# Side-chain swaps in an antibody against a Pseudomonas pilotin

The target is the type 3 secretion system pilotin of Pseudomonas aeruginosa, or possibly one domain of it. The site spans strands bearing aromatic and other hydrophobic side chains, together with nearby loops, and it is rich in arginine.

Target sequence: QPAPMSPKVTVGGSVGGVSLQARQAQLRLRLYAVVQGRMQTIAERRYRVSGLPLRYAFDLEVDRLEGEALYLRTELSWVGVAAVQASAWQQVAAGVDERVRLVRRDCFPNCTAARPEERSGND

Starting antibody Fv: VH: QVQLQESGPGLVKPSQTLSLTCSFSGFSLALSVVAVGWIRQPSGKGLEWLAHILFDGDIDYNPSLKSRLTISKDTSKNQVSLKITSVTAADTAVYFCAHIDMIRRSVDYWGQGTLVTVSS VL: DIQMTQSTSSLSASVGDRVTITCRASQSIEDSLNWYQQKPGKAVKLLIYYASKLQSGVPSRFSGSGSGTDYTLTISSLQQEDFATYFCQQFYIFPLTFGQGTKLEIK

A model of the two together, with the target as the first chain:
């Protein structure tokens, strides 16, 4: 008998908390969990938006998530500009409408520096 | 059982670089959504957040000091370091290492602080 | 930057008193407001996060309330060990900023 297929669940909700000021933006959403003793990205979604709020969703296999806390990183950047303008961290759960409220960086809306995570880390 | 311990030079001459190290235990940057950072308090004055670095290497700096600050981490040693270049007497302060919970958005644990005096 | 103002720099009270300490933000911070206790010779201690949530290990006589720009820390029955300086701090936008502190002294 083949093994039962794992059912899927949704982690999803809305993103808001800042004004896009009539600009085109990209939202990058990454789910994290501890995998092999390290906090790692387990899923990613990207959305191009001209306004907030944005509805987002991840469809995930249940058996990969059992017992693991999930964390969501949300980053807003302007189209054509790599620098992150606003972001948020939060713990999330499947089946819960998870509202994201972005926190502006000090340079918002005119951030120009790339974030350090683009470099190879020693972690 | 979270502990943070600051190590610094005590005395630094004007124009030199101030280097601080925070050694921590009771948590790992590899297993948690936290930042480790630095907050300072000049004598008789308020608290000033300087910088923090997240588990994934993301950094935020206080913009009033950004040109003089460099923060880095060594996850395997449970250490975070801060450098402040071109110091003046205005940099004399007690420097605290801080464990910052990025989920709750609070500074949930502080070190006891280390005094750094900038003097000729 | 968001300025955090504690209009009272020093407050005298007696053991057993109910004490309130106020904090005002220069713009709405949507409950992203923390309270800390500082005593000489001791590490700074988080008391309240997200305006009203009690940090683990903090006695239940401490509570936080408020919304928008106006927040309060309340100690319902003051104890000898509560004489300290109290700071509010916003975590709504960077840079993170603190109130200048309210020193609570024995009457």
């Amino acid at each position: 008998q083949p093994a039962p297929m794992s059912p899927k669940v949704t982690v999803g909700g809305s993103v808001g908390g800042v004004s896009l000021q009539a600009r085109q933006a990209q939202l990058r959403l990454r789910l994290y969990a501890v995998v092999q003793g390290r906090m790692q990205t387990i899923a990613e979604r990207r959305y191009r938006v001209s306004g907030l709020p944005l509805r987002y969703a991840f469809d995930l296999e249940v058996d990969r998530l059992e017992g693991e806390a999930l964390y969501l990183r949300t980053e807003l950047s302007w189209v054509g500009v790599a620098a992150v303008q606003a972001s948020a961290w939060q713990q999330v759960a499947a089946g819960v409408d998870e509202r994201v409220r972005l926190v502006r960086r000090d340079c918002f809306p005119n951030c120009t520096a790339a974030r350090p995570e683009e470099r190879s880390g020693n972690d | 059982q979270v502990q943070l311990q600051e190590s610094g030079p005590g005395l630094v001459k004007p124009s030199q670089t101030l280097s601080l190290t925070c050694s921590f235990s009771g948590f790992s940057l590899a297993l948690s959504v936290v930042a480790v950072g630095w907050i300072r308090q000049p004598s008789g004055k308020g608290l000033e957040w300087l910088a923090h670095i997240l588990f994934d290497g993301d950094i935020d700096y206080n913009p009033s000091l950004k040109s003089r600050l460099t923060i880095s981490k060594d996850t395997s040693k449970n250490q975070v370091s801060l450098k402040i270049t071109s110091v003046t007497a205005a940099d004399t302060a007690v420097y605290f290492c801080a464990h910052i919970d990025m989920i709750r958005r609070s500074v949930d644990y502080w070190g006891q602080g280390t005094l750094v005096t900038v003097s000729s | 930057d968001i300025q955090m103002t504690q209009s009272t720099s020093s407050l005298s009270a007696s053991v057993g008193d109910r004490v309130t300490i106020t904090c005002r933000a220069s713009q709405s911070i949507e409950d992203s407001l923390n309270w800390y206790q500082q005593k000489p010779g001791k590490a700074v201690k988080l008391l309240i996060y997200y305006a009203s949530k009690l940090q683990s290990g903090v006695p239940s006589r401490f509570s936080g309330s408020g919304s928008g720009t106006d927040y309060t820390l309340t100690i319902s029955s003051l104890q000898q060990e509560d004489f300290a300086t109290y700071f509010c701090q916003q975590f709504y936008i960077f840079p993170l900023t603190f109130g200048q502190g309210t020193k609570l002294e024995i009457k």

All structures and binding outcomes here are computed predictions, and none comes from an assay. Antibody residues carry H: for the heavy chain or L: for the light chain, and unprefixed residues belong to the target. Numbering is sequential along each chain. Every round starts from the best design so far, called the baseline.

## Round 1: H:Phe55Tyr

Suppose someone makes the swap H:Phe55Tyr. Would that be an upgrade for predicted binding?

Result: No, a large downgrade.

In CDR-H2, H:Phe55 rests against Tyr32, Met39 and Trp89. The tyrosine variant yields no reliable model of the complex, so its contacts are unknown. Its extra hydroxyl may be hard to accommodate in this hydrophobic patch. Phenylalanine stays.

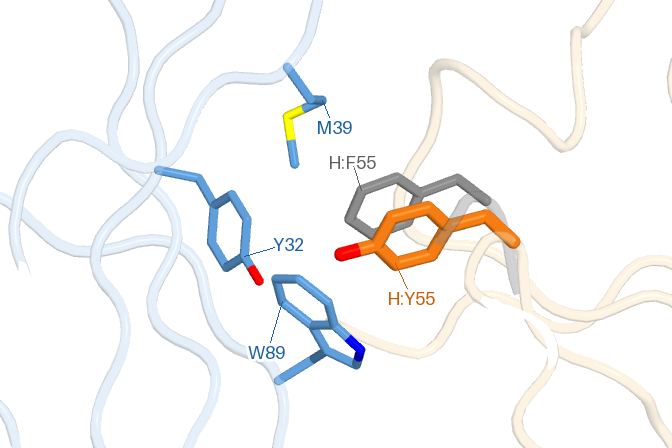
H:Phe55Tyr, with the old side chain in gray, the new one in orange, and the target's Tyr32, Met39 and Trp89 in blue. Only one of the repeated predictions is pictured each time, with dashes for its possible hydrogen bonds; a bond that most other predictions lack is treated as absent in the text.

## Round 2: H:Leu31Ser

Is predicted binding gained or reduced with H:Leu31Ser?

Result: Neither; it is about the same.

H:Leu31 of CDR-H1 lies against Val34 and Gly37, whereas serine only grazes these and Met39. The leucine's packing apparently contributes little. The baseline stands.

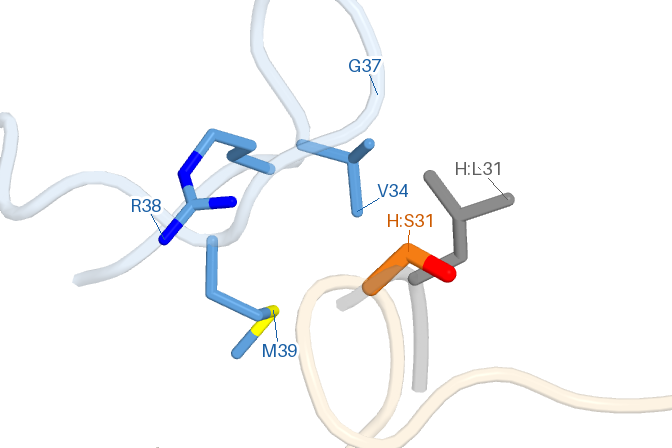
H:Leu31Ser beside Val34, Gly37, Arg38 and Met39.

## Round 3: H:Leu31Ser, H:Ile59Lys and H:Ile103Val

Is the variant combining H:Leu31Ser, H:Ile59Lys and H:Ile103Val predicted to bind worse than the baseline?

Result: No, it is better.

H:Ser31 again makes only glancing contact. In CDR-H2, H:Ile59 leans on Pro116, while the lysine replacing it forms a salt bridge with Asp123. In CDR-H3, the smaller H:Val103 keeps isoleucine's contacts with Tyr71, Trp89 and Gln90. The new charge pair could help, but this round cannot assign credit. All three swaps are carried forward.

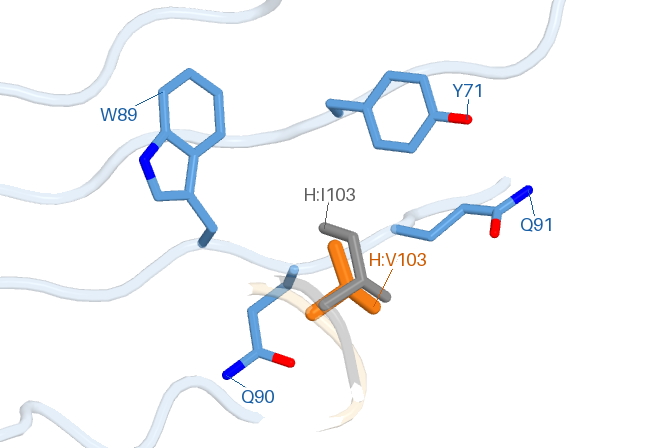
H:Ile103Val with Tyr71, Trp89, Gln90 and Gln91.

## Round 4: H:Gly57Asp

Suppose we introduce H:Gly57Asp. Would modelled binding get an upgrade?

Result: Yes, a slight one.

This CDR-H2 glycine hardly reaches Asp123. Aspartate puts a like charge near that residue, which is normally unfavorable, and L:Tyr92 loses its packing against Arg101. The contacts do not explain the gain. H:Asp57 joins the baseline.

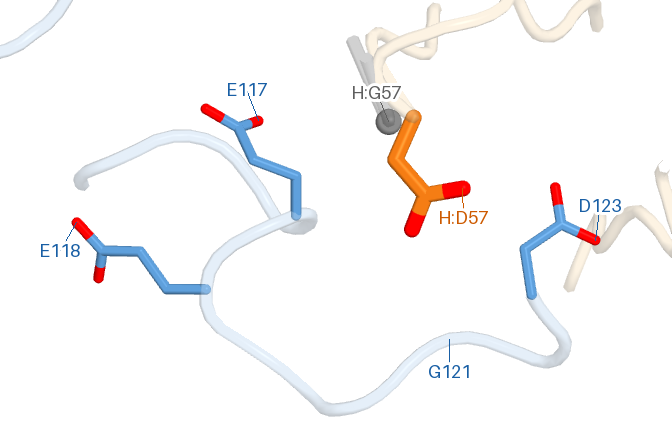
H:Gly57Asp with Glu117, Glu118, Gly121 and Asp123.

## Round 5: H:Leu54Ile

Does computed binding rise or fall with H:Leu54Ile?

Result: Neither; it is essentially unchanged.

Both isomers press against Trp89 from CDR-H2, suggesting that either branching pattern supplies the hydrophobic surface needed. Nearby, H:Asp56 gains salt bridges with Arg73 and Arg115, without a net benefit. Leucine is retained.

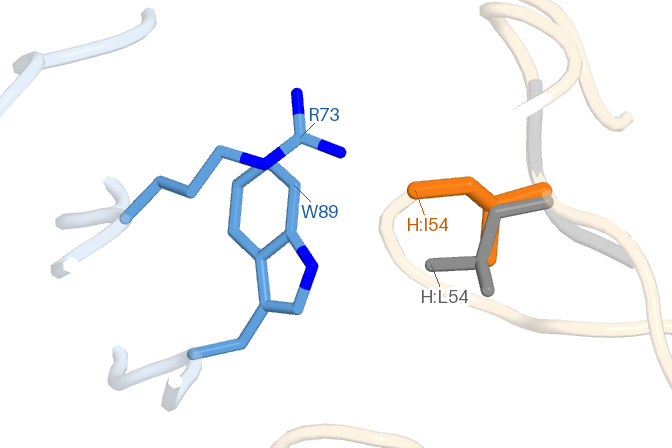
H:Leu54Ile beside Arg73 and Trp89.

## Round 6: L:Ile93Asn

Is the L:Ile93Asn variant expected to bind worse than the baseline?

Result: No, it is slightly better.

In CDR-L3, isoleucine simply lies against Arg104. Asparagine keeps that contact, and its amide adds a hydrogen bond to the Arg104 backbone. The backbones of L:Phe91 and L:Tyr92 also gain hydrogen bonds to Arg101, and H:Asp57 is no longer close to Asp123. Better polar pairing along this loop plausibly explains the gain. The swap is kept.

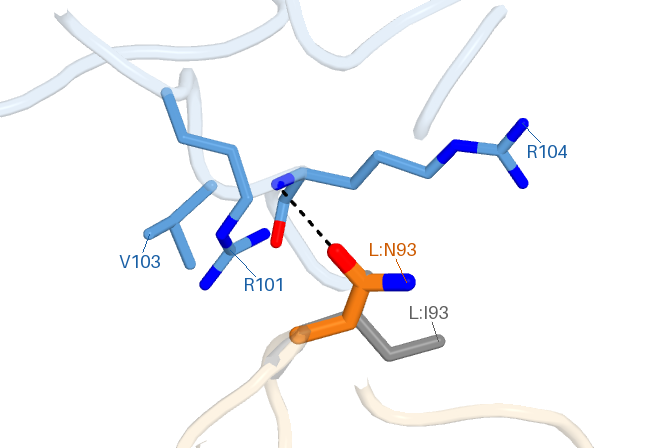
L:Ile93Asn with the target's Arg101, Val103 and Arg104.

## Round 7: H:Ser31Thr

Suppose the next swap is H:Ser31Thr. Would that upgrade predicted binding?

Result: No, it is more of a wash.

Threonine's extra methyl group turns a light touch on Val34 into proper packing. Meanwhile, H:Val33 loses contact with Met39 and L:Phe91 loses its hydrogen bond to Arg101, so small effects may cancel. Serine stays.

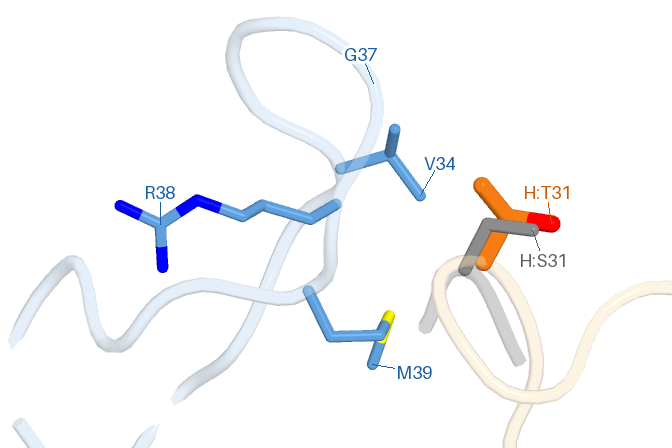
H:Ser31Thr near Val34, Gly37, Arg38 and Met39.

## Round 8: H:Val33Phe

Is modelled binding gained or reduced with H:Val33Phe?

Result: Reduced.

H:Val33 of CDR-H1 nestles among Met39, Tyr71 and Trp89. Phenylalanine keeps these partners and also reaches Tyr32, Leu72 and Arg73. However, H:Leu54 loses Trp89, and H:Phe55 loses both Tyr32 and Trp89. The ring seems to win its contacts by crowding out its neighbors, so it pays to look beyond the swapped residue. Valine remains.

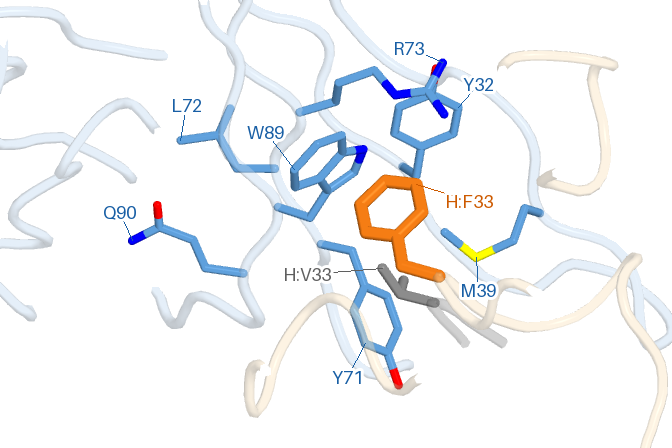
H:Val33Phe among Tyr32, Met39, Tyr71, Leu72, Arg73 and Trp89.

## Round 9: L:Pro95Phe

Is the L:Pro95Phe variant predicted to bind worse than the baseline?

Result: Yes, far worse.

L:Pro95 in CDR-L3 only brushes Asp106. Phenylalanine settles against that residue, while the framework's H:Pro63 loses contact with it. Proline restricts the backbone and may hold this loop in shape, and a nonpolar ring is an indifferent partner for a carboxylate. The swap is dropped.

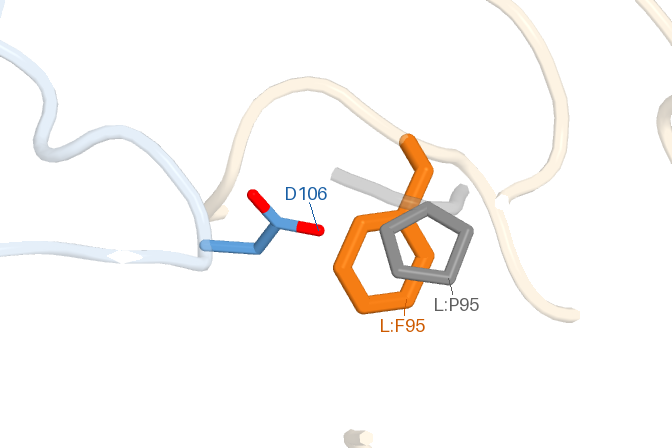
L:Pro95Phe beside Asp106, with the old binder laid onto the new pose.

## Round 10: L:Ser32Glu

Suppose someone tries L:Ser32Glu. Would that be an upgrade for computed binding?

Result: No, it comes out about even.

This CDR-L1 serine scarcely meets Arg101, whereas glutamate forms a salt bridge with it. Yet the L:Phe91 hydrogen bond to Arg101 disappears, as does the packing of H:Val103 on Trp89. The bridge may merely offset those losses, and the baseline holds.

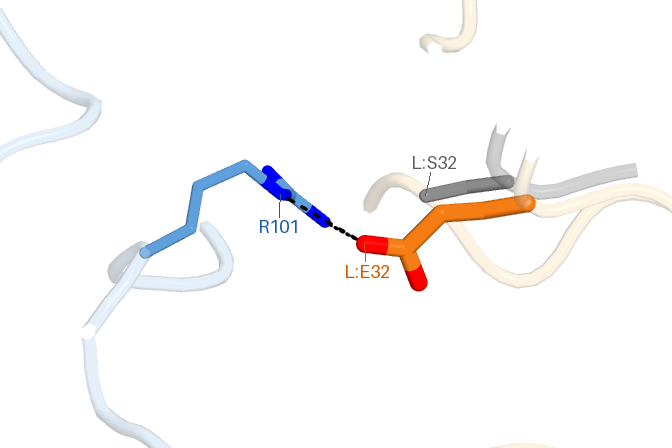
L:Ser32Glu next to Arg101.

## Round 11: H:Val33Trp

Is predicted binding strengthened or weakened by H:Val33Trp?

Result: Weakened, by a wide margin.

Tryptophan contacts Tyr71 and Trp89 and hydrogen-bonds to Tyr71, but gives up valine's packing on Met39. H:Val103 loses Tyr71 and, as in round 8, H:Leu54 loses Trp89. Both aromatic swaps point to a space too tight for a ring, with the larger ring faring worse. Valine stays.

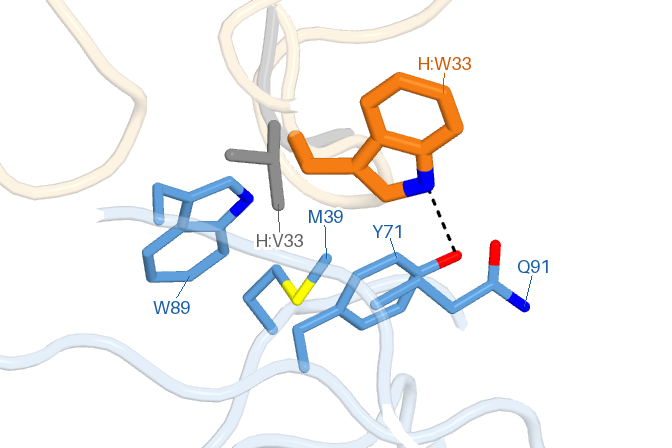
H:Val33Trp with Met39, Tyr71, Trp89 and Gln91.

## Round 12: H:Val103Ile

Is the H:Val103Ile variant worse than the baseline in modelled binding?

Result: No, they are comparable.

Restoring isoleucine keeps the contacts with Trp89 and Gln90 and trades Tyr71 for Gln91. Either branched side chain seems to suit this surface, and valine is retained. Together with round 2, this hints that H:Ile59Lys matters most in round 3, though that swap is never tested alone.

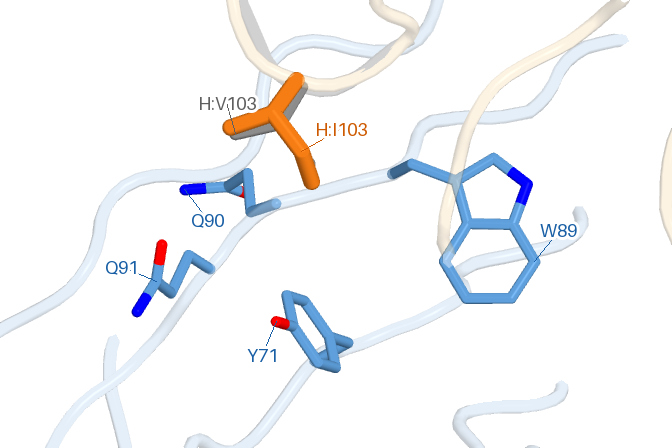
H:Val103Ile beside Tyr71, Trp89, Gln90 and Gln91.

## Round 13: H:Phe55Trp, H:Asp58Glu and L:Tyr92Leu

Suppose H:Phe55Trp, H:Asp58Glu and L:Tyr92Leu arrive together. Would that upgrade predicted binding?

Result: No, it is a steep downgrade.

H:Trp55 keeps Tyr32 and Met39 but loses Trp89. Also in CDR-H2, H:Asp58 forms salt bridges with Arg73 and Arg115; the longer glutamate gives up Arg115 and hydrogen-bonds to Trp89. In CDR-L3, L:Leu92 still lies against Arg101 but lacks the backbone hydrogen bond. Each swap sacrifices something, so none can be blamed alone, and none is kept.

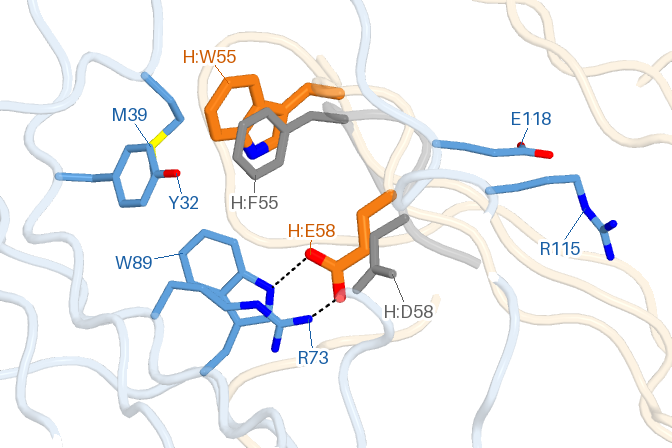
H:Phe55Trp and H:Asp58Glu with Tyr32, Met39, Arg73, Trp89 and Arg115.

## Round 14: L:Pro95Arg

Is computed binding gained or reduced with L:Pro95Arg?

Result: Reduced.

Arginine turns proline's faint contact with Asp106 into packing and a salt bridge. But the antibody shifts on the target, separating H:Val33 from Met39 and H:Pro63 from Asp106. Since an aromatic and a charged replacement both do harm, proline's value probably lies in shaping the loop. It stays.

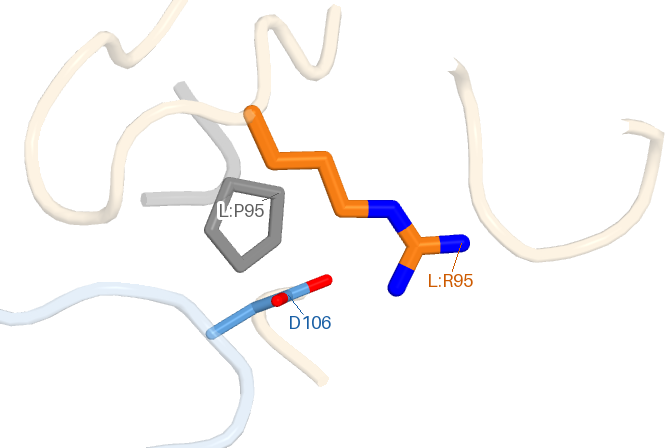
L:Pro95Arg next to Asp106.

## Round 15: H:Asp58Tyr, L:Tyr92Asp and L:Asn93Tyr

Is the variant with H:Asp58Tyr, L:Tyr92Asp and L:Asn93Tyr expected to bind worse than the baseline?

Result: Yes, worse.

H:Tyr58 forfeits the salt bridges to Arg73 and Arg115. L:Asp92 replaces tyrosine's contacts at Arg101 with salt bridges to Arg101 and Arg104. L:Tyr93 spreads along Arg104, Arg105 and Asp106, hydrogen-bonding to the backbone of Phe108 instead of Arg104. Losing the heavy-chain acid may outweigh the light chain's new contacts, but the effects cannot be separated. The baseline stands.

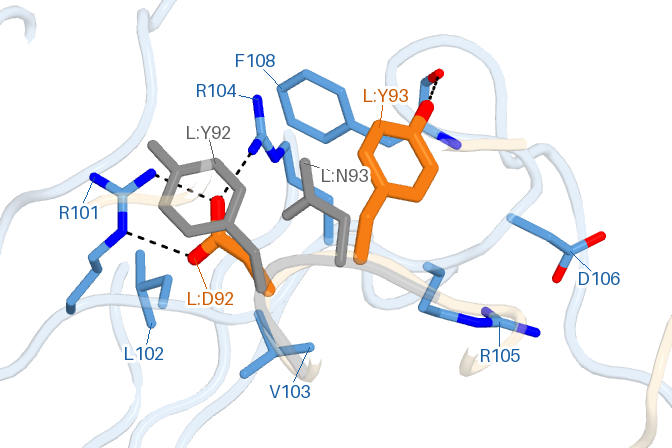
L:Asn93Tyr and L:Tyr92Asp with the target's Arg101, Arg104, Arg105, Asp106 and Phe108.

## Round 16: H:Val33Ile, L:Glu30Gln and L:Asn93Tyr

Suppose we combine H:Val33Ile, L:Glu30Gln and L:Asn93Tyr. Would that be an upgrade for modelled binding?

Result: No, a downgrade.

H:Ile33 keeps valine's partners, although H:Val103 loses Tyr71. In CDR-L1, L:Gln30 removes a negative charge at the fringe of Arg99 and Arg101. L:Tyr93 rests on Arg104 without asparagine's hydrogen bond. Crowding, weaker charge attraction or the missing bond could each contribute. None of these swaps is adopted.

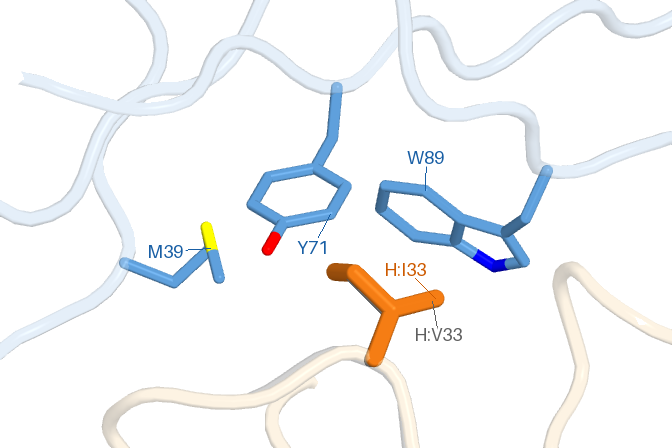
H:Val33Ile among Met39, Tyr71 and Trp89.

## Round 17: H:Ser31Val

Does H:Ser31Val raise or lower predicted binding?

Result: Neither; it stays about level.

Valine sits against Val34 and Gly37, which serine only skims. As with threonine, H:Val33 loses Met39 and L:Phe91 loses its bond to Arg101. Extra packing at this position again seems to bring no net benefit, so serine remains.

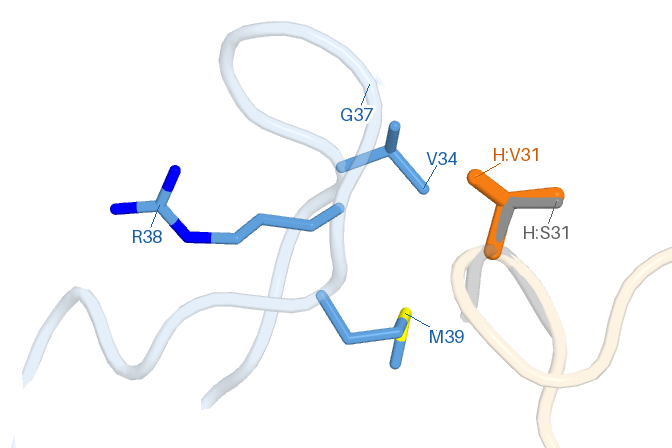
H:Ser31Val beside Val34, Gly37, Arg38 and Met39.

## Round 18: H:Ser32Met

Is the H:Ser32Met variant computed to bind worse than the baseline?

Result: No, the two are comparable.

At this CDR-H1 position, serine and methionine alike make only marginal contact with Met39. The longer hydrophobic side chain apparently finds little target surface to cover. The baseline is unchanged.

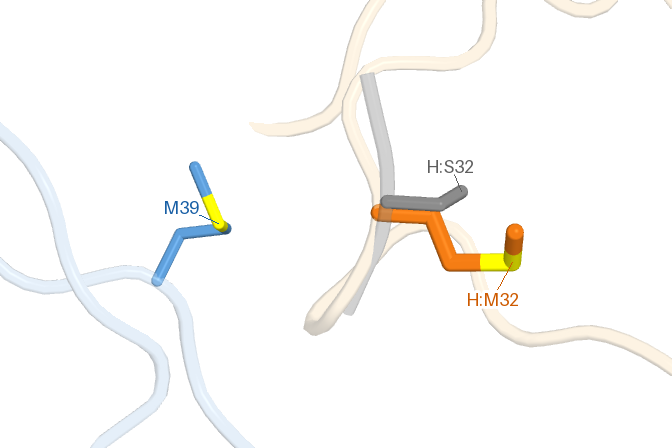
H:Ser32Met near Met39.

## The final design

The best design overall is the baseline set in round 6, with predicted binding far better than that of the start. It carries H:Leu31Ser, H:Gly57Asp, H:Ile59Lys, H:Ile103Val and L:Ile93Asn.

Final sequence: VH: QVQLQESGPGLVKPSQTLSLTCSFSGFSLASSVVAVGWIRQPSGKGLEWLAHILFDDDKDYNPSLKSRLTISKDTSKNQVSLKITSVTAADTAVYFCAHIDMVRRSVDYWGQGTLVTVSS VL: DIQMTQSTSSLSASVGDRVTITCRASQSIEDSLNWYQQKPGKAVKLLIYYASKLQSGVPSRFSGSGSGTDYTLTISSLQQEDFATYFCQQFYNFPLTFGQGTKLEIK

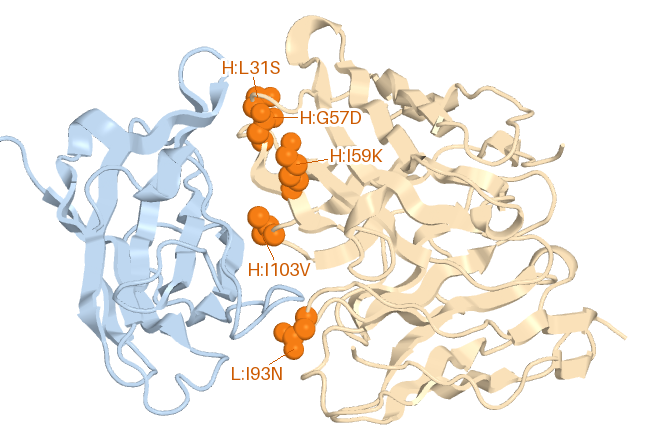
The whole final complex, with the target in pale blue, the binder in pale orange, and side chains that differ from the start as orange spheres.

## What this target wants from a binder

The predictions favor closely fitted hydrophobic side chains around Tyr32, Met39, Tyr71 and Trp89. That means a compact valine at H:33, phenylalanine at H:55, leucine or isoleucine at H:54, and valine or isoleucine at H:103. H:Met102 also lies against Trp89, though no round tests it.

Around that core, they favor acids and hydrogen-bond partners for the target's arginines. In the final model, H:Asp58 pairs with Arg73 and Arg115, H:Asp56 with Arg115, and H:Asp60 with Arg105. The CDR-L3 backbone bonds to Arg101 and Arg104, with a small benefit from asparagine at L:93 and probable support from proline at L:95. H:Lys59 and H:Asp57 accompany gains but have no clear contact in the final model, while H:31 tolerates every side chain tried.

The predictions argue against aromatic rings at H:33, tyrosine at H:55, and phenylalanine or arginine at L:95. Tryptophan at H:55, tyrosine at L:93 and replacements for H:Asp58 are also suspect, though seen only in combinations. Above all, they disfavor adding a contact at the expense of the neighbors' packing around Trp89.